The target is an FHA domain-containing protein from Dentipellis, and the sequence used here may be only one domain of it.

Target sequence: MEPARDSSEQALPALLLHSTNDTFPSTHTHLLPYQRVKIGRLTDTDAAPVSEPSDPSRAILFNFATVSRKHAEVWDEDGKIFIRDTGSSNGTFVNGERLSPEGEESQPFQLRTGDILVLGYDVVDDNGVVVHGKVAARVVCAFTEQDIHLVGDGPPF

Starting binder, a 69-residue minibinder: GLEELMELLRLVLDMMFEEVEDLHEKFREKGVSKEERERAIAELKEVFERRAERVRERIREARAAEAAQ

Backbone model:
Amino acid sequence: MEPARDSSEQALPALLLHSTNDTFPSTHTHLLPYQRVKIGRLTDTDAAPVSEPSDPSRAILFNFATVSRKHAEVWDEDGKIFIRDTGSSNGTFVNGERLSPEGEESQPFQLRTGDILVLGYDVVDDNGVVVHGKVAARVVCAFTEQDIHLVGDGPPF
Amino acid sequence: GLEELMELLRLVLDMMFEEVEDLHEKFREKGVSKEERERAIAELKEVFERRAERVRERIREARAAEAAQ
Repeated sequence: MEPARDSSEQALPALLLHSTNDTFPSTHTHLLPYQRVKIGRLTDTDAAPVSEPSDPSRAILFNFATVSRKHAEVWDEDGKIFIRDTGSSNGTFVNGERLSPEGEESQPFQLRTGDILVLGYDVVDDNGVVVHGKVAARVVCAFTEQDIHLVGDGPPF
Repeated sequence: GLEELMELLRLVLDMMFEEVEDLHEKFREKGVSKEERERAIAELKEVFERRAERVRERIREARAAEAAQ
């Protein structure tokens, strides 16, 4: 059997994160082989993000106080997308399960399309209004161009 | 006013998240025992939670005063 068509026709793996409560715009992150993409809190030292979202060296950054500066990392390894908590204060949760104790690194966990990823937690006032929110995202793991459209981008704002 | 108190609550909590995060980083560098780390983190959080509760009480008082008018 002939080998598959040349690799230039195959999309790079991508991690898509869609807010489950419309608190951040969906992220689209391409994953290069052997490169880990950092997940963390957007800080003043990151400078204003440039508008180019396709830069594969960029971190996935959230403007949420409950997200640690060095919260987690994601990467593609042999066609599987993994996440690891890198010592976050407020936790990384997948499908309701915390990956590691506060301040401790986790083992790698394989993300799958449809998983619910949560970073941090909600703090509310006495009236139930969210003072500082969590990241809550539905995961899409895309390995082909068709996979990118499995859930869509979510509603525009 | 109430709006300023709500902002103060957000700032106190933001400070807590930053200080707790900084303390975790410090302990990773120094290699303290798990028990010492957990105790120190809990004590730091309690200081900030007490400050936040004082702000929440002022918010409750401000809301009560507005409702009485």

Every structure and every binding outcome described below was computed, and none was measured at the bench.

The first mutant was L13I, in helix 1 of the binder: against the target, a predicted improvement on the running best, which at this point was the starting design. L13 had sat against the target's V131 and H132. I13 kept H132 but exchanged V131 for V123, and the binder's F17 gained a contact with the target's Y121. Leucine and isoleucine are equally greasy, so the gain probably came from shape, with the branched side chain fitting this apolar patch a little differently. I13 was carried forward.

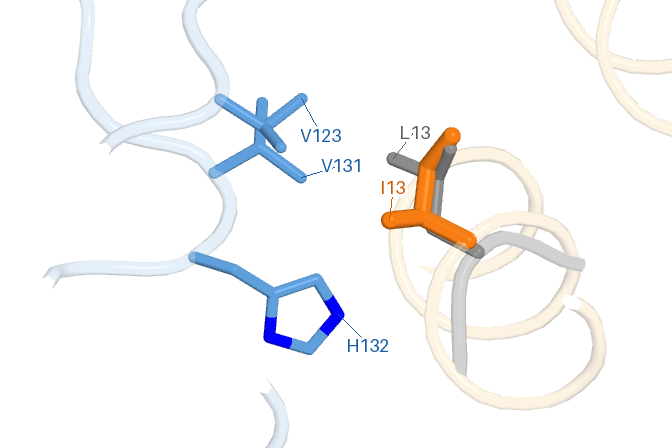
L13I, with the old side chain in gray, the new one in orange and the target's V123, V131 and H132 in blue. These views use one predicted model apiece and draw its polar contacts as dashes; the description keeps to bonds found in a majority of the models.

Next came H24N, also in helix 1. With this mutation the complex was predicted to be far less stable than the running best. H24 had nestled against the target's S89, E102 and G103 and hydrogen-bonded to E102. The model of the mutant was too uncertain for the contacts of N24 to be read. Asparagine is polar but smaller and has no ring, so it probably could not replace the histidine's packing. H24 stayed.

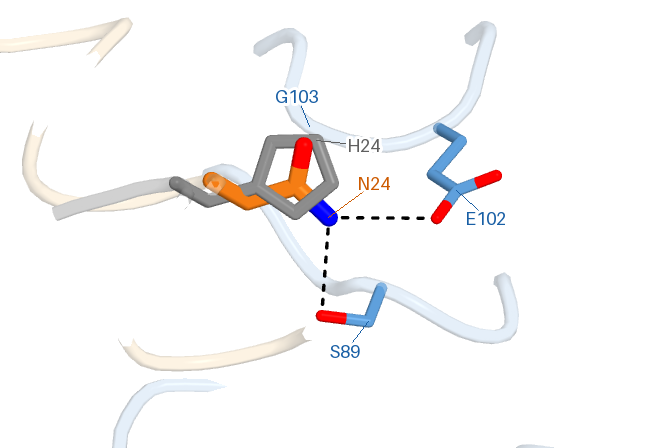
H24N beside the target's S89, E102 and G103.

D22T followed, one helical turn or less from several other acidic residues in helix 1. When it was introduced, binding to the target was predicted to weaken. D22 had formed a salt bridge with the target's R69, whereas T22 made only marginal contact with that arginine. Threonine carries no charge, which likely explains the loss. The running best kept D22.

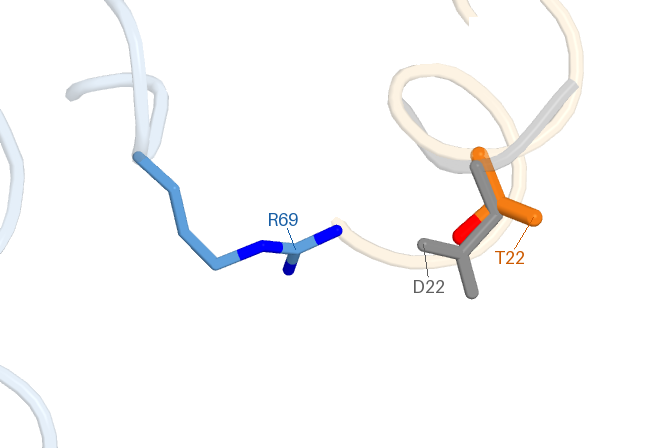
D22T and the target's R69.

The fourth mutant, K45M, moved to helix 2: against the target, a large predicted regression from the running best. K45 had paired with the target's E102 in a salt bridge. The mutant's pose could not be trusted, so any new contacts of M45 are unknown. Methionine has a long side chain too, but it is uncharged, and it probably left E102 without its partner. The mutation was dropped.

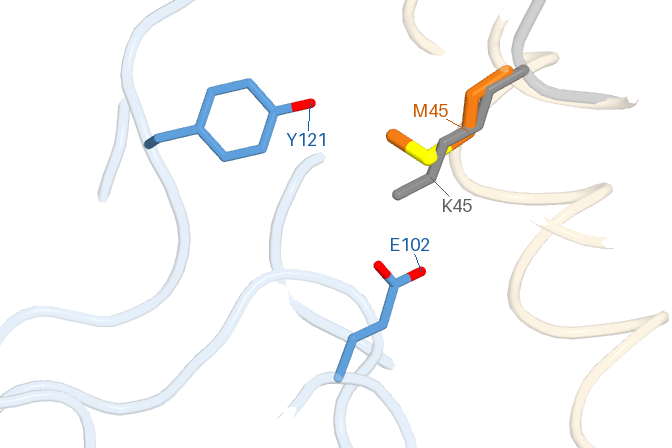
K45M laid onto the earlier design's pose, with the target's E102 and Y121.

F17Y then altered the aromatic residue at the middle of helix 1. With tyrosine there, the complex was predicted to be much less stable. In the running best, F17 was buried among the target's A65, T66, N90, Y121 and H132. The mutant gave no reliable placement for Y17. The two side chains differ only by a hydroxyl, so the likeliest problem is a polar group added where the surroundings were closely packed. F17 was retained.

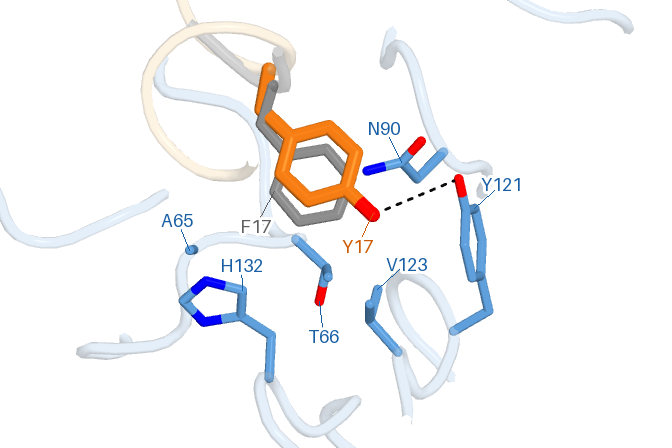
F17Y among the target's A65, T66, N90, Y121, V123 and H132.

R63Q affected the far end of helix 2. If introduced into the binder, it was predicted to weaken binding to the target severely. R63 had formed a salt bridge with the target's D125 and lain against N127. Q63 kept only a slight touch on N127, and two other binder residues lost contacts as well: R10 with H132 and R60 with D126. Glutamine is polar but neutral, so losing the charge opposite D125 is the probable cause. R63 remained.

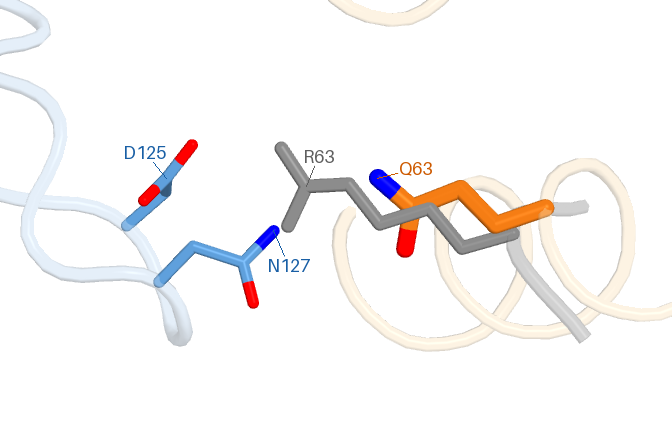
R63Q with the target's D125 and N127.

E25G, in helix 1: against the target, a large predicted regression from the running best. E25 had made a salt bridge with the target's R69. Glycine has no side chain to offer, and the model did not settle on a dependable pose. Loss of the charge is one possible reason, though glycine also tends to loosen a helix, and this mutant cannot separate the two. The running best was unchanged.

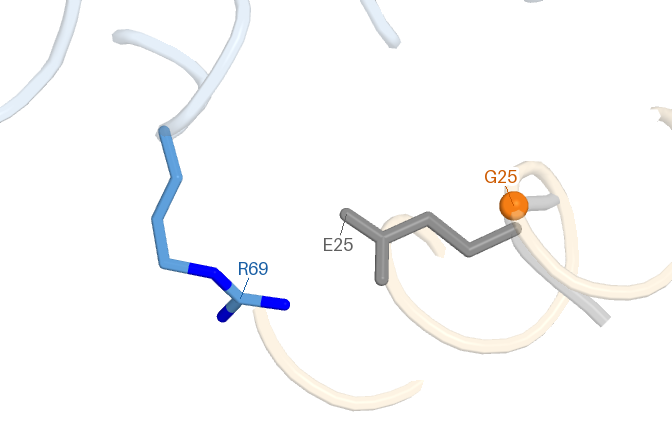
E25G and the target's R69.

R56Y replaced a helix 2 arginine with an aromatic residue, and the complex was predicted to become far less stable. The side chain of R56 had hydrogen-bonded to the backbone of the target's V124, close to the acidic D125 and D126. The position of Y56 was not resolved with any confidence. Tyrosine can hydrogen-bond but has no positive charge, which may matter beside those aspartates. R56 was kept.

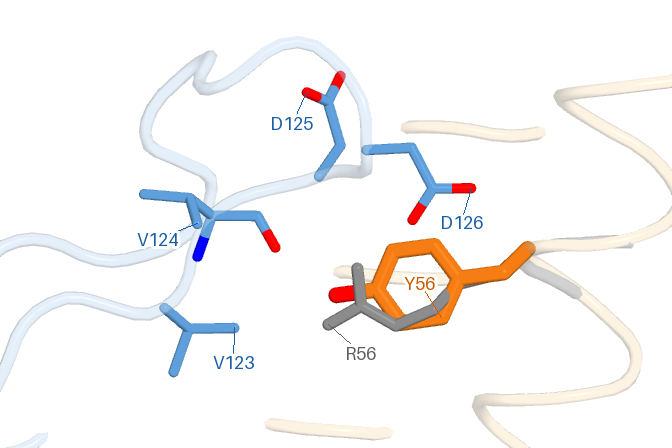
R56Y laid onto the earlier design's pose, with the target's V123, V124, D125 and D126.

H24K returned to the histidine in helix 1. With lysine introduced, binding to the target was predicted to weaken greatly. H24 still had its contacts with the target's S89, E102 and G103, including the hydrogen bond to E102, while K24 had no trustworthy pose. A lysine could in principle suit the acidic E102, so charge alone does not seem to be what this position needs. Like asparagine, lysine lacks the ring, and that shared loss is the simpler inference. H24 stayed again.

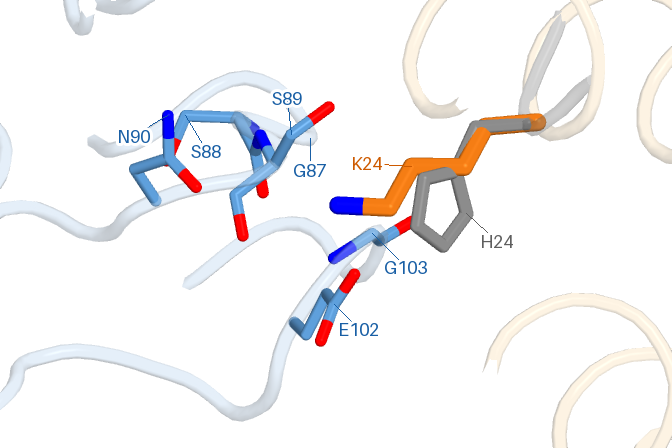
H24K laid onto the earlier design's pose, with the target's G87, S88, S89, N90, E102 and G103.

D22G, again in helix 1: against the target, a predicted regression from the running best. The salt bridge from D22 to the target's R69 vanished, G22 held no lasting contact with the target, and the binder's R10 lost its packing against H132. As with threonine, the acidic group was gone, which probably accounts for much of the drop. D22 was retained.

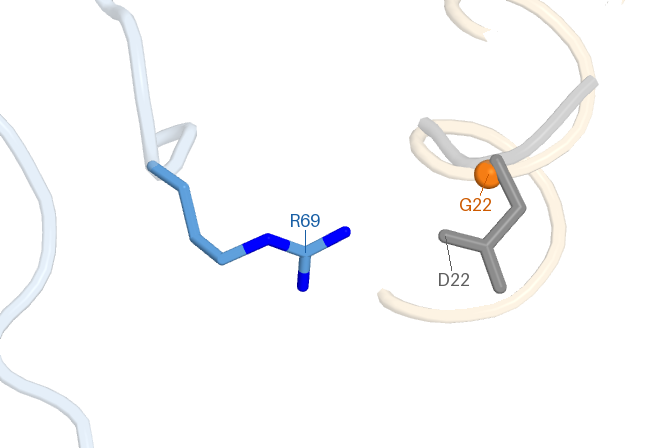
D22G and the target's R69.

E25L put a greasy side chain where E25 had been. With this mutation the complex was predicted to be about as stable as before. The salt bridge to the target's R69 disappeared, and L25 only grazed that arginine. The salt bridge therefore does not look indispensable by itself, and the contacts do not show what made up for it. With no gain predicted, E25 stayed in the running best.

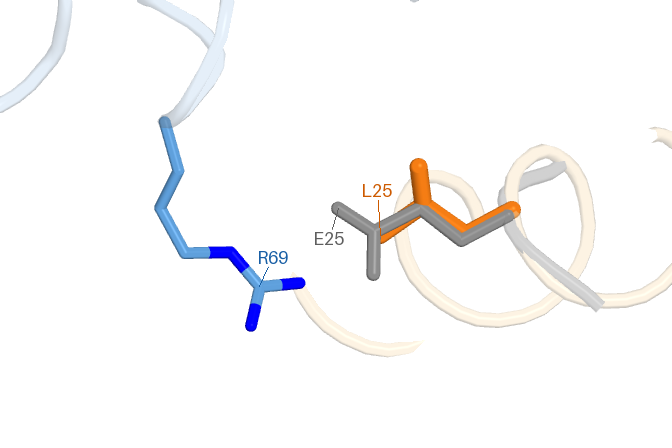
E25L and the target's R69.

E25Q was the closest mimic in size at this position. Once introduced, it was predicted to weaken binding to the target severely. Q25 had no stable contact with the target, so the salt bridge to R69 was lost, and the binder's R60 also gave up its packing against D126. Missing charge cannot be the whole explanation, because leucine lacked it too and was predicted to hold its own. The contacts leave that difference unexplained. E25 was kept.

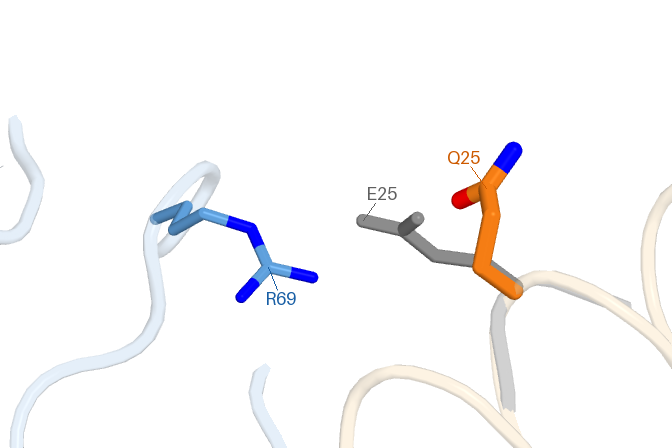
E25Q and the target's R69.

R63N, in helix 2: against the target, another large predicted regression from the running best. R63 had bridged to the target's D125 and packed against N127, while N63 could not be placed reliably. Asparagine is shorter than arginine and neutral, so it probably failed to answer the charge of D125, as glutamine had. R63 remained in place.

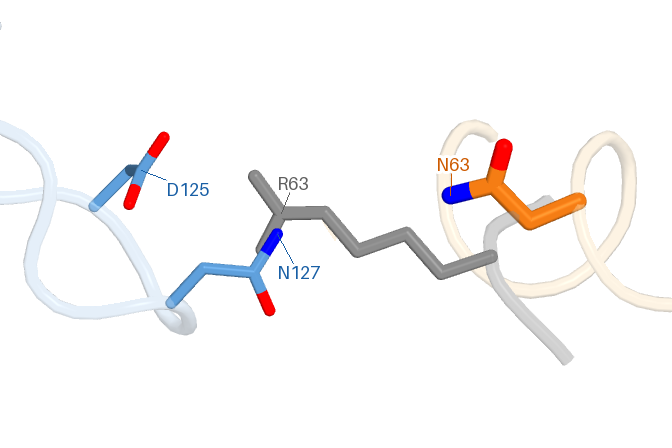
R63N with the target's D125 and N127.

D14P brought a proline into helix 1. The complex was predicted to be less stable with it. D14 had only skimmed the target's A65 and H132, and P14 actually packed more firmly against both. Elsewhere, however, M6 lost D125, and L9 and R10 both lost V131. Proline disrupts helices, so the local gain was probably outweighed by a disturbance to the residues before it. D14 was retained.

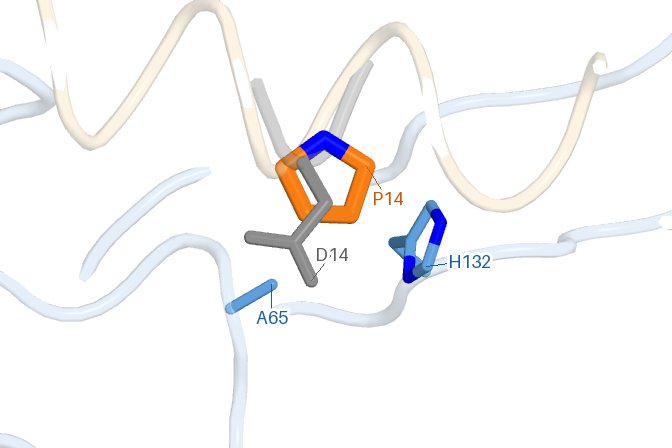
D14P with the target's A65 and H132.

R63W tested a large aromatic side chain in helix 2. With tryptophan introduced, binding to the target was predicted to weaken greatly. The salt bridge to the target's D125 and the packing against N127 belonged to R63, and no confident arrangement emerged for W63. Tryptophan has ample surface but no charge, so bulk apparently could not substitute for a positive group here. The mutation was not carried forward.

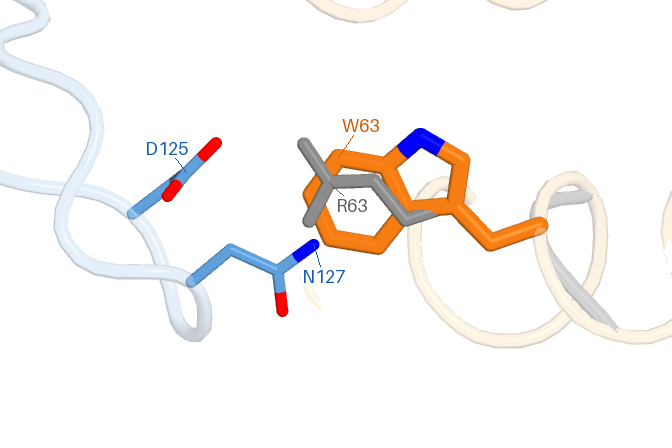
R63W laid onto the earlier design's pose, with the target's D125 and N127.

I41N, also in helix 2: against the target, a large predicted regression from the running best. I41 had made only a glancing contact with the target's E102, and the pose of N41 was unreliable. So small a contact does not explain so large a drop. A polar residue replacing an apolar one may have upset the binder itself, but the contacts cannot confirm that. I41 stayed.

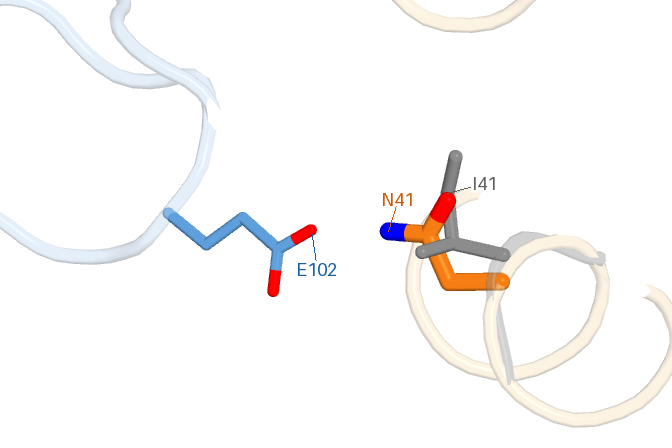
I41N laid onto the earlier design's pose, with the target's E102.

E21D shortened an acidic side chain in helix 1. With aspartate there, the complex was predicted to be more stable. E21 had made salt bridges with the target's R41 and R69, packed against S68 and R69, and hydrogen-bonded to the backbone of R69. D21 gave up R41 but kept the salt bridge and the backbone hydrogen bond at R69 and the packing on S68, and it added hydrogen bonds to S68 and S89. The shorter acid probably suited these small polar residues better. D21 joined I13 in the running best.

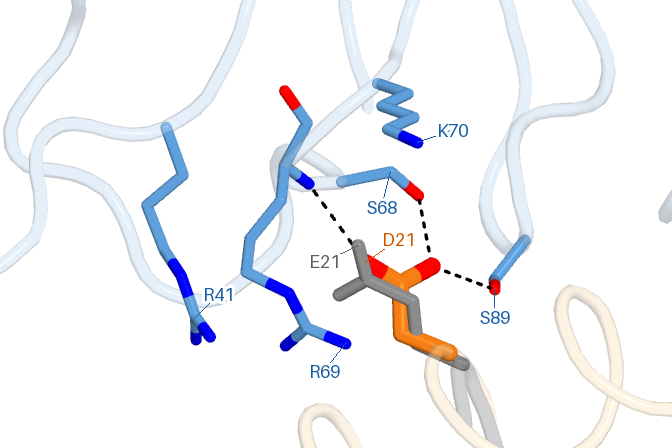
E21D with the target's R41, S68, R69, K70 and S89.

K45R, in helix 2, exchanged one positive side chain for another. When it was introduced, binding to the target was predicted to stay about the same. R45 preserved the salt bridge with the target's E102 and added hydrogen bonds to N90 and to the backbone of S89. Keeping the charge probably kept the binding, while the extra hydrogen bonds brought no predicted gain. K45 was retained.

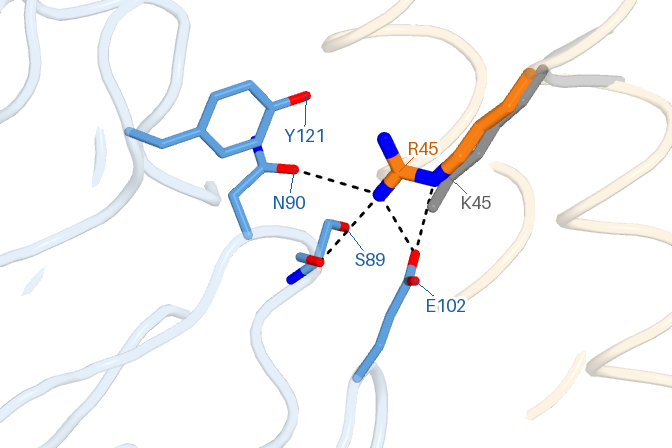
K45R with the target's S89, N90, E102 and Y121.

The overall best is therefore the starting design with L13I + E21D, predicted to bind better than the start.

Final binder: GLEELMELLRLVIDMMFEEVDDLHEKFREKGVSKEERERAIAELKEVFERRAERVRERIREARAAEAAQ

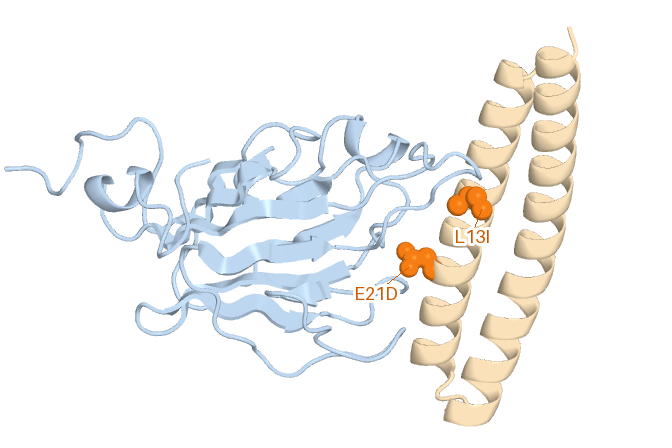
The whole final complex, with the target in pale blue, the binder in pale orange and the side chains that differ from the start as orange spheres.

The predictions favor a binder that matches this target's charges around an apolar center. At that center, position 17 wants phenylalanine, without tyrosine's hydroxyl, and position 13 favors isoleucine over leucine, near V123 and H132. Facing R69, position 22 needs an acid, since both neutral replacements were predicted to be worse, and position 21 favors aspartate over glutamate. Position 25 is less clear: leucine was tolerated, but glycine and glutamine were not.

On helix 2, position 63 wants arginine opposite D125, as neutral side chains of three kinds all failed in the predictions. Position 45 needs a positive charge near E102, and lysine or arginine will do. Arginine at 56 and histidine at 24 were also favored over everything tried there. The things to avoid are neutral substitutions at 22, 45 and 63, proline at 14, and asparagine at 41, though the reason for that last one remains open.